# Fitting a minibinder to an anti-sigma factor antagonist

A surface that mixes oily and charged side chains poses a chemical problem: a binder must cover the nonpolar parts without stranding polar groups away from water. The target here was an anti-sigma factor antagonist from unclassified Ignavibacteriales, possibly one domain of it.

Target sequence: MKFSSENREGMTIENVHLARATYNCAEEFKEILNKNITKNNFNFIVNLEECKYMDSTFLGALVSISKKLKELGGSLKIANLHSEALILFEITGMMRIFEVYKNVDEAVANFTNSVEK

Starting binder: QEESDFRYYYDEDDEEDLEELRKVRRIARRFRRVYPRIYRKYKRALDRLLESVERSEEAEEALDGAEEIGDDFIELALEFARKNAQ

Modelled complex:
Amino acid sequence: MKFSSENREGMTIENVHLARATYNCAEEFKEILNKNITKNNFNFIVNLEECKYMDSTFLGALVSISKKLKELGGSLKIANLHSEALILFEITGMMRIFEVYKNVDEAVANFTNSVEK
Amino acid sequence: QEESDFRYYYDEDDEEDLEELRKVRRIARRFRRVYPRIYRKYKRALDRLLESVERSEEAEEALDGAEEIGDDFIELALEFARKNAQ
Repeated sequence: MKFSSENREGMTIENVHLARATYNCAEEFKEILNKNITKNNFNFIVNLEECKYMDSTFLGALVSISKKLKELGGSLKIANLHSEALILFEITGMMRIFEVYKNVDEAVANFTNSVEK
Repeated sequence: QEESDFRYYYDEDDEEDLEELRKVRRIARRFRRVYPRIYRKYKRALDRLLESVERSEEAEEALDGAEEIGDDFIELALEFARKNAQ
């Protein structure tokens, strides 16, 4: 299974079970996330724990989804980036677009704190 | 200005997290020194993308263009990260 979805604390967690997230899967990933957008689920965490490589098409998919979620009043958070991907995000400036967390638990905690207030 | 662009959430009390962030930033600075022209070209595209997202323009069209320009950059950055993450 390339992707799996779960819900926690009002967030939808999308797990990417691919070592290489590329143009070959970018459309399927966008379709899965779009299908999971509901009246109560505008806030997503993309878990990249298993992912060591991304191409520009997959990164573009993440940016596109992030903008869509923002337009709906929600958010996209990134979690569990490996060192190489984290360096890539720093080099490319993706930190200016995405909220990046050490792990899923931290991303969920940040969301629950902001909603309670 | 640089602090307002940073959206990486690590525990500041965790020494391993802080050390990882320092290494990541150090490697990113080295990449920019080694490939300054390539980085500058990409940086201009990134700045246009960020402006478009902020202004709610047709970001998907701009993103598609930037993605094509970025593939060689992405692969170069990942190769560099792999060699320097040791």

The 86-residue binder had an N-terminal loop and three helices. It faced a site where target Leu86, Ile87, Leu88 and Ile91 lay near Glu84, Glu90 and Arg96. A script chose the mutations, applying each set to the current lead, initially the starting binder. All structures and binding outcomes here came from computation, and none was measured.

## Design 1: Glu75 to Leu

Binder Glu75, in helix 3, rested against target Tyr53 and hydrogen-bonded to it. With leucine there, predicted affinity held steady, and the lead stayed. Leu75 kept the packing, suggesting that the hydrogen bond was dispensable.

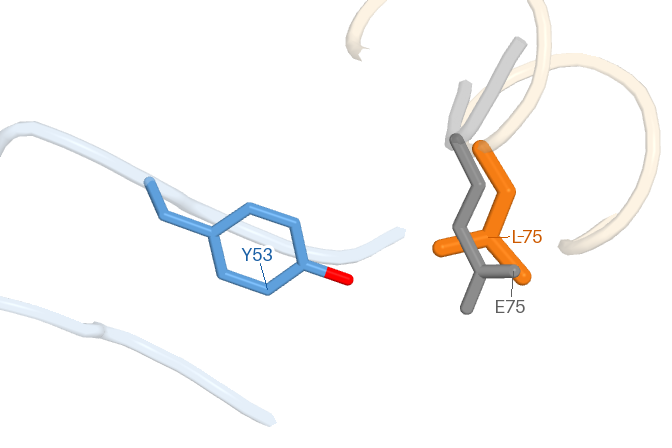
Glu75 to Leu beside target Tyr53, with the old side chain gray, the new one orange and target residues blue. These views use one predicted model apiece and draw its polar contacts as dashes; the discussion ignores those that don't recur across predictions.

## Design 2: Tyr9 to His, Glu54 to Tyr, Ala77 to Tyr

Binder loop residue Tyr9 touched target Glu99 and Tyr101 and paired backbones with Val100. Glu54 in helix 2 had no steady partner, and Ala77 in helix 3 met target Ile91. Predicted affinity fell sharply. His9 added a hydrogen bond to target Tyr101, Tyr54 found nothing, and Tyr77 reached target Ile87 as well. Binder Ile27 and Ala28 lost contacts, possibly crowded by Tyr77, though no mutation was isolated.

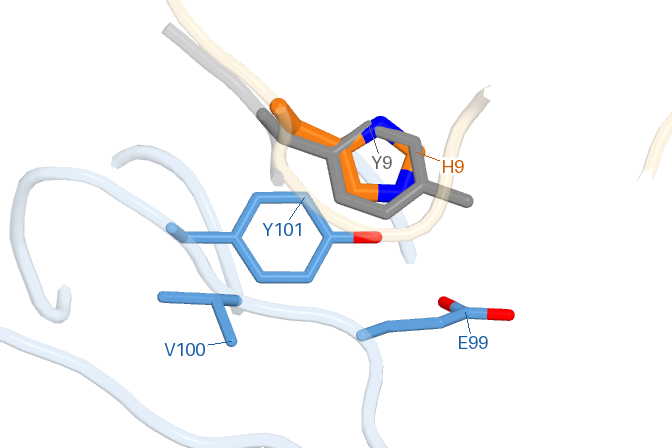
Tyr9 to His with target Glu99, Val100 and Tyr101.

## Design 3: Asp5 to Asn, Tyr9 to Lys, Ile74 to Val

Binder loop residue Asp5 grazed target Met95 and Arg96, Tyr9 lay along target residues 99–101, and Ile74 in helix 3 contacted target Ser56, Leu59 and Leu88. The result was level in predicted affinity and was not kept. Asn5 had no steady contact, while Lys9 formed backbone bonds with target Val100 and Lys102. Val74 exchanged target Leu59 for Asp55 but retained Leu88, perhaps preserving enough nonpolar packing.

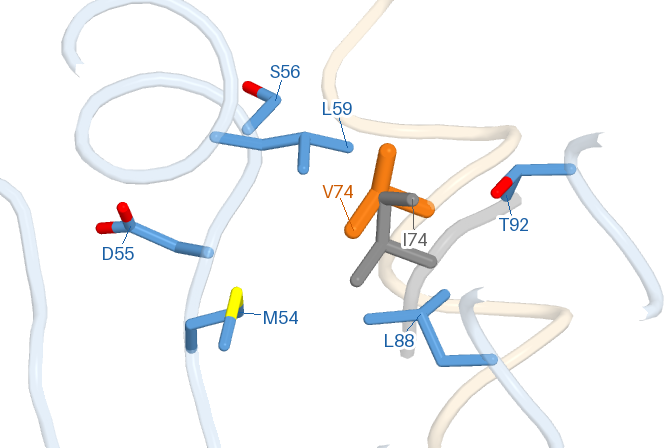
Ile74 to Val near target Asp55, Ser56, Leu59 and Leu88.

## Design 4: Arg7 to Lys, Tyr8 to Ile, Phe73 to Asp

In the binder loop, Arg7 ran along target residues 97–100, close to the like charge of Lys70, and Tyr8 covered target Leu86, Met95 and Val100. Phe73 in helix 3 lay on target Ile91 and Thr92. Predicted affinity fell. Lys7 kept only its backbone bond to target Val100, Ile8 touched only Met95, and Asp73 lost both partners. Removing two rings from a largely nonpolar surface was a plausible cause.

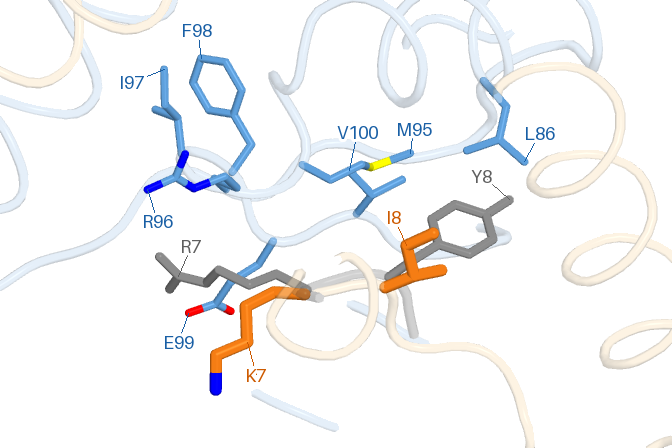
Arg7 to Lys and Tyr8 to Ile near target Leu86, Met95 and Val100.

## Design 5: Ile27 to Arg

Binder Ile27, in helix 1, sat against target Ile87. Arginine brought a steep fall in predicted affinity. It still touched Ile87, but helix 3 lost hydrogen bonds to target Ser56 and Tyr53. A long, charged side chain probably fitted this oily spot poorly and disturbed the neighboring helix.

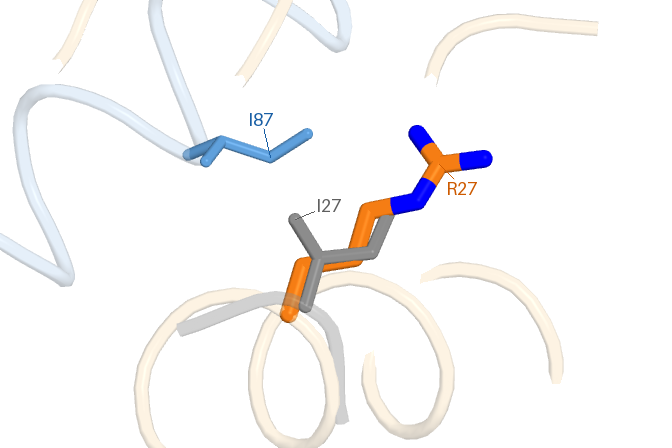
Ile27 to Arg beside target Ile87.

## Design 6: Ile74 to Gln

Binder Ile74 bridged target Ser56, Leu59 and Leu88. Predicted affinity fell heavily. Gln74 hydrogen-bonded to the Ser56 backbone but left both leucines, and binder Leu78 also lost target Leu88. Given the tolerance for valine, this position appeared to need nonpolar packing more than a hydrogen bond.

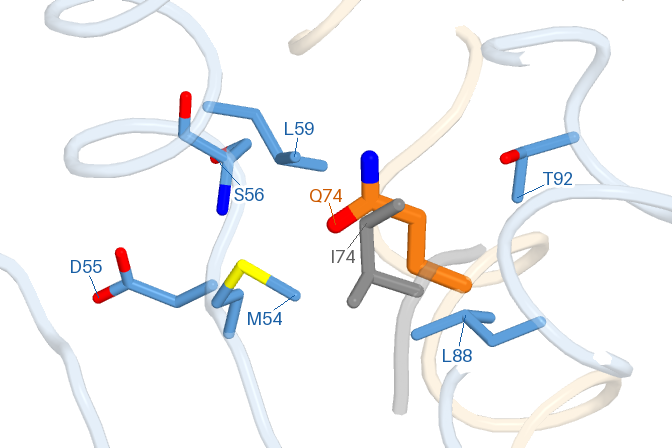
Ile74 to Gln near target Ser56, Leu59 and Leu88.

## Design 7: Arg7 to Gly

Binder Arg7 hydrogen-bonded to the backbones of target Ile97 and Val100 and touched Phe98 and Glu99. Removing its side chain left predicted affinity about the same, so the lead stood. Gly7 preserved the Val100 bond, and binder Tyr8 and Tyr10 gained contacts. Those gains, with relief of repulsion from target Lys70, may have offset the losses.

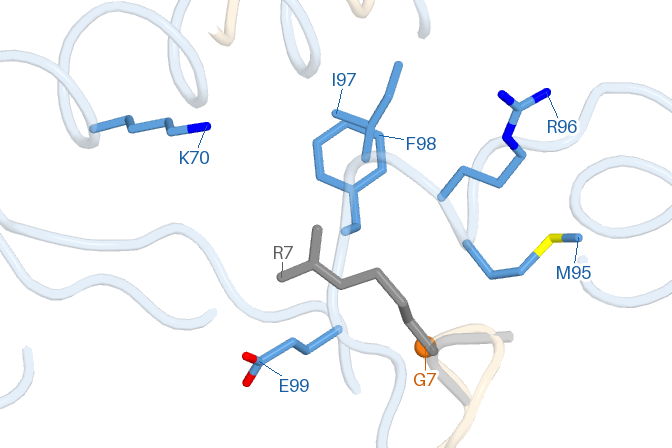
Arg7 to Gly near target Lys70, Ile97, Phe98 and Glu99.

## Design 8: Glu3 to Asp, Arg7 to Gly, Leu46 to Phe

Binder loop residue Glu3 had no steady partner, Arg7 followed target residues 97–100, and Leu46 in helix 2 touched target Thr92 and Gly93. Predicted affinity rose, and all three mutations entered the current lead. Asp3 remained free, Gly7 kept its backbone bond, and Phe46 spread across target Gly93, Arg96 and Ile97. Binder Tyr8 gained hydrogen bonds to target Glu90. Since Gly7 alone had been neutral, the broader ring at 46 was a likely but unproven contributor.

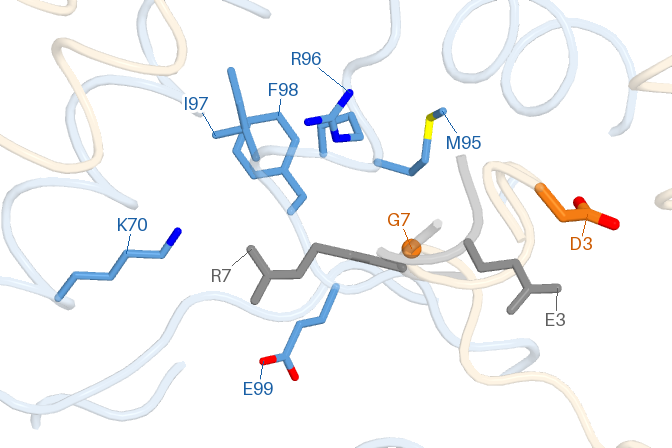
Arg7 to Gly and Glu3 to Asp, with target Lys70 and residues 95–99.

## Design 9: Ile27 to Leu, Glu75 to Asp, Arg82 to Val

Binder Ile27 touched target Ile87, while in helix 3 Glu75 hydrogen-bonded to target Tyr53 and Arg82 leaned on target Glu84. The combination lowered predicted affinity. Leu27 and Val82 kept their partners, but the shorter Asp75 hardly reached Tyr53. Losing a positive charge beside Glu84 may also have mattered, although the causes could not be separated.

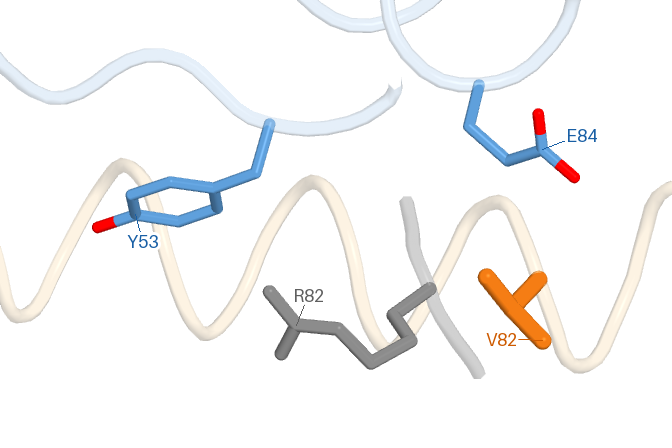
Arg82 to Val with target Tyr53 and Glu84.

## Design 10: Gly7 to Ala, Glu58 to Ala, Ala77 to Leu

Binder Gly7 paired with the backbone of target Val100, loop residue Glu58 brushed target Lys67, and Ala77 met target Ile91. A large fall in predicted affinity followed. Ala7 lost the backbone bond, Ala58 still only brushed Lys67, and Leu77 contacted target Ile87, Leu88 and Ile91. Binder Tyr8 lost its bonds to target Glu90. Either a displaced loop or crowding at 77 could have been responsible.

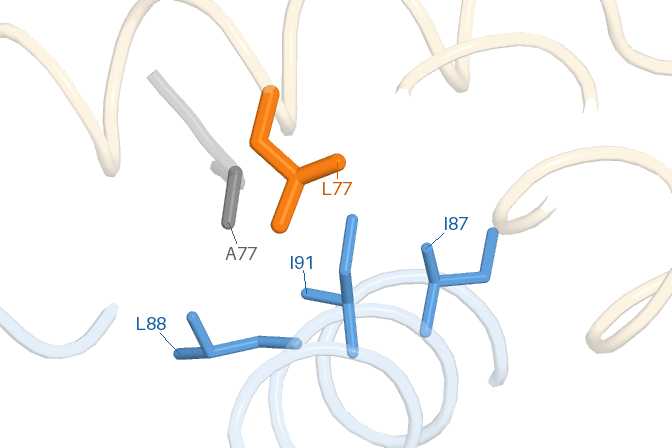
Ala77 to Leu among target Ile87, Leu88 and Ile91.

## Design 11: Glu54 to Tyr

Binder Glu54 had no lasting target contact. Predicted affinity scarcely moved, and the mutation was dropped. Tyr54 reached target Lys70, but this peripheral contact apparently added little.

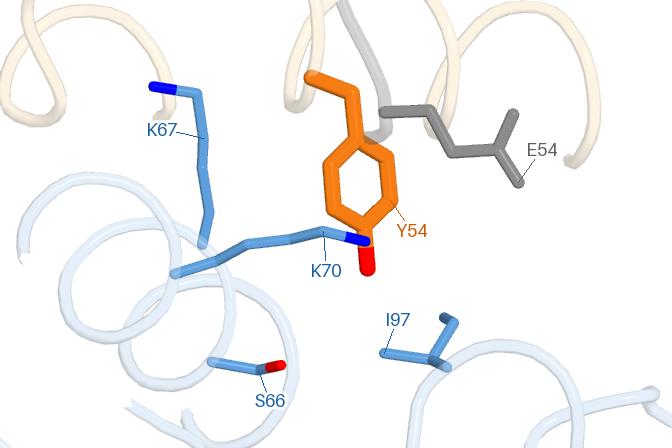
Glu54 to Tyr near target Lys67 and Lys70.

## Design 12: Tyr9 to His, Asp71 to Gln, Leu78 to Tyr

Binder Tyr9 lay along target residues 99–101. In helix 3, Asp71 hydrogen-bonded to target Ser56, and Leu78 touched target Tyr53 and Leu88. Predicted affinity rose, making this the current lead. His9 kept the same contacts, Gln71 hydrogen-bonded to target Tyr53 and Ser56, and Tyr78 lay against Tyr53 and Glu84. A neutral amide may have suited the neighborhood of target Asp55 better than an acid, but the credit belonged to the set.

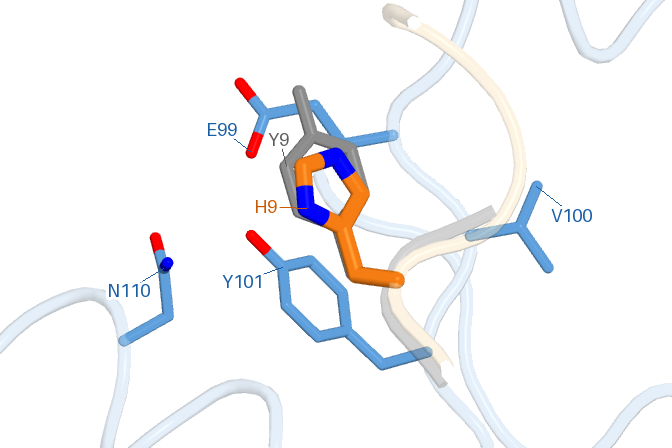
Tyr9 to His with target Glu99, Val100 and Tyr101.

## Design 13: Ala77 to Tyr

The methyl group of binder Ala77 rested on target Ile91. With this single mutation, predicted affinity fell steeply. Tyr77 touched target Glu84, Ile87, Leu88 and Ile91 and made backbone-directed hydrogen bonds, yet binder Tyr10, Tyr42 and Phe46 each lost an interaction. The ring probably forced the binder to reseat, consistent with the earlier losses involving bulk here.

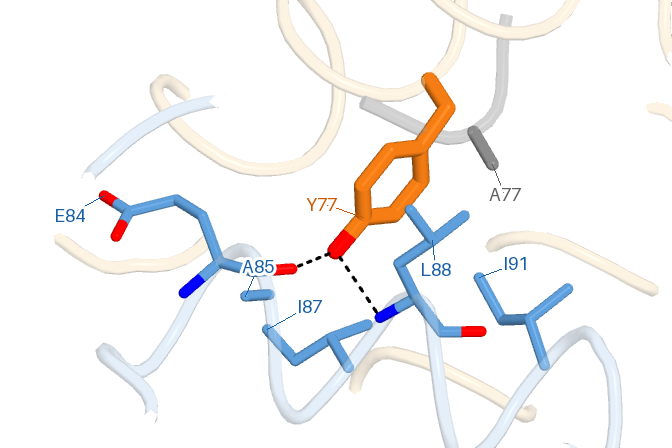
Ala77 to Tyr among target Glu84, Ile87, Leu88 and Ile91.

## Design 14: Ala66 to Tyr

Binder Ala66, in helix 3, made only glancing contact with target Gly60. Tyrosine raised predicted affinity and joined the current lead. Tyr66 took over target Ser56 and Met94 from binder Ile69, and binder Leu63 settled against target Gly60 and Val63. The ring seemed to fill space that alanine had left open.

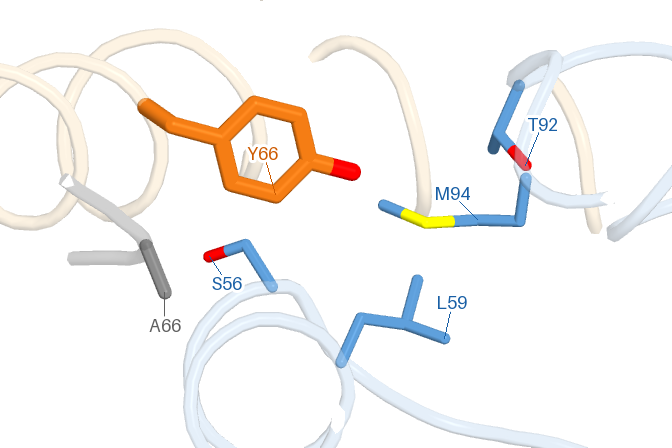
Ala66 to Tyr near target Ser56 and Met94, with the old binder laid onto the new pose.

## Design 15: Glu54 to Tyr, Glu67 to Ile, Ala77 to Tyr

Binder Glu54 skimmed target Lys70, Glu67 in helix 3 touched target Thr57 and made a backbone hydrogen bond to Ser56, and Ala77 met target Ile91. Predicted affinity fell. Tyr54 had no steady partner, Ile67 kept both interactions, and Tyr77 added target Ile87 while its binder neighbors Ile74 and Tyr78 lost contacts. Having been harmful alone, Tyr77 was the main suspect.

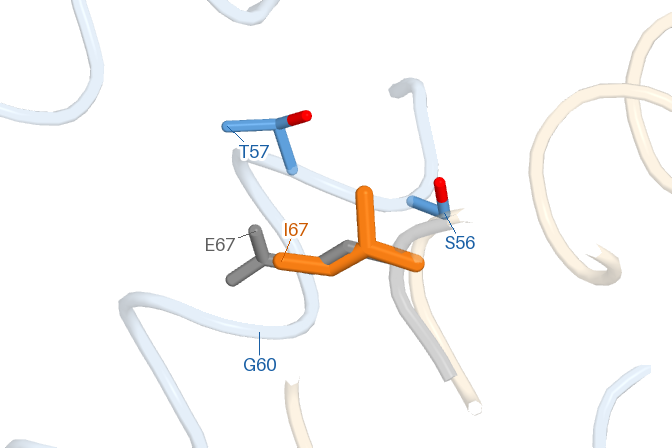
Glu67 to Ile near target Ser56, Thr57 and Gly60.

## Design 16: Glu67 to Ile

Binder Glu67 contacted target Ser56 and Thr57. Predicted affinity was essentially unchanged, and the lead kept its glutamate. Ile67 reproduced both interactions, probably because the hydrogen bond involved backbone. This further implicated Tyr77 in the preceding loss.

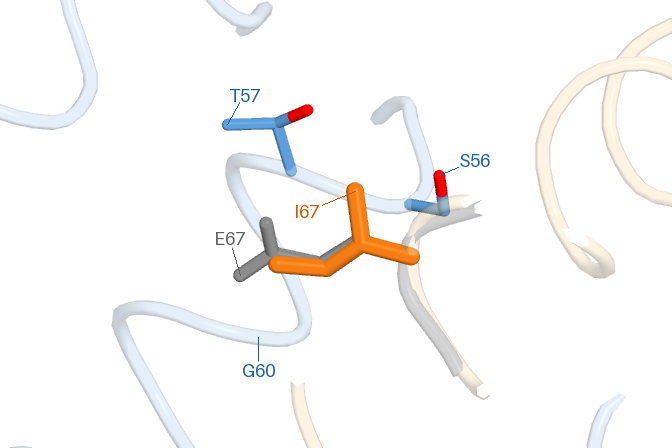
Glu67 to Ile beside target Ser56 and Thr57.

## Design 17: Tyr10 to Arg, Leu63 to Asp, Phe73 to Trp

Binder loop residue Tyr10 covered target Val100, Tyr101 and Lys102. In helix 3, Leu63 lay on target Gly60, Val63 and Ser64, and Phe73 on target Ile91 and Thr92. Predicted affinity fell by a wide margin. Arg10 only grazed target Glu106, Asp63 lost all steady contact, and Trp73 kept both partners. Replacing two packing residues with charges was the likeliest explanation.

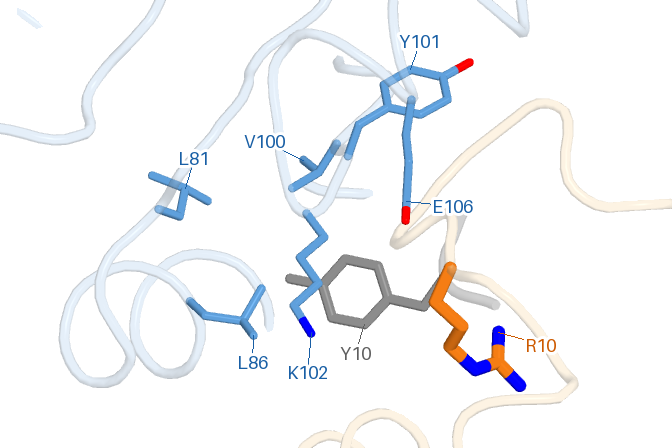
Tyr10 to Arg near target Val100, Tyr101, Lys102 and Glu106.

## What the predictions favored

Design 14 was the best overall, with a confidently modelled interface and predicted affinity far above the start. It carried Glu3 to Asp, Arg7 to Gly, Tyr9 to His, Leu46 to Phe, Ala66 to Tyr, Asp71 to Gln and Leu78 to Tyr.

Final binder: QEDSDFGYHYDEDDEEDLEELRKVRRIARRFRRVYPRIYRKYKRAFDRLLESVERSEEAEEALDGYEEIGQDFIELAYEFARKNAQ

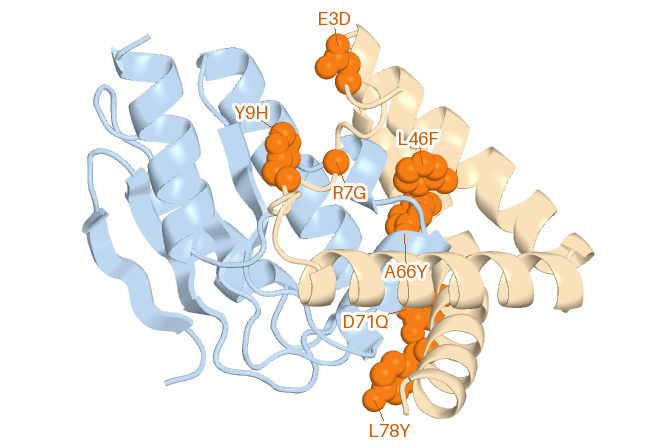
The final complex, with the target pale blue, the binder pale orange and the changed side chains as orange spheres.

The predictions favored nonpolar cover for target Ile87, Leu88 and Ile91, supplied by binder Ile27, Phe73 and Ile74 around a small Ala77. They favored tyrosine at binder position 66, against target Ser56 and Met94. Phe46, Gln71 and Tyr78 were supported only within groups of mutations, as was keeping Tyr8, Tyr10 and Leu63. Binder positions 7 and 9 paired with the backbone of target Val100 and accepted varied side chains, while 54, 67 and 75 tolerated the single substitutions tried.

The changes to avoid were bulk at binder position 77, arginine at 27, a polar side chain at 74 and, less certainly, charges at 10, 63 or 73. Larger side chains were favored where the target left room, but not where they disturbed existing packing.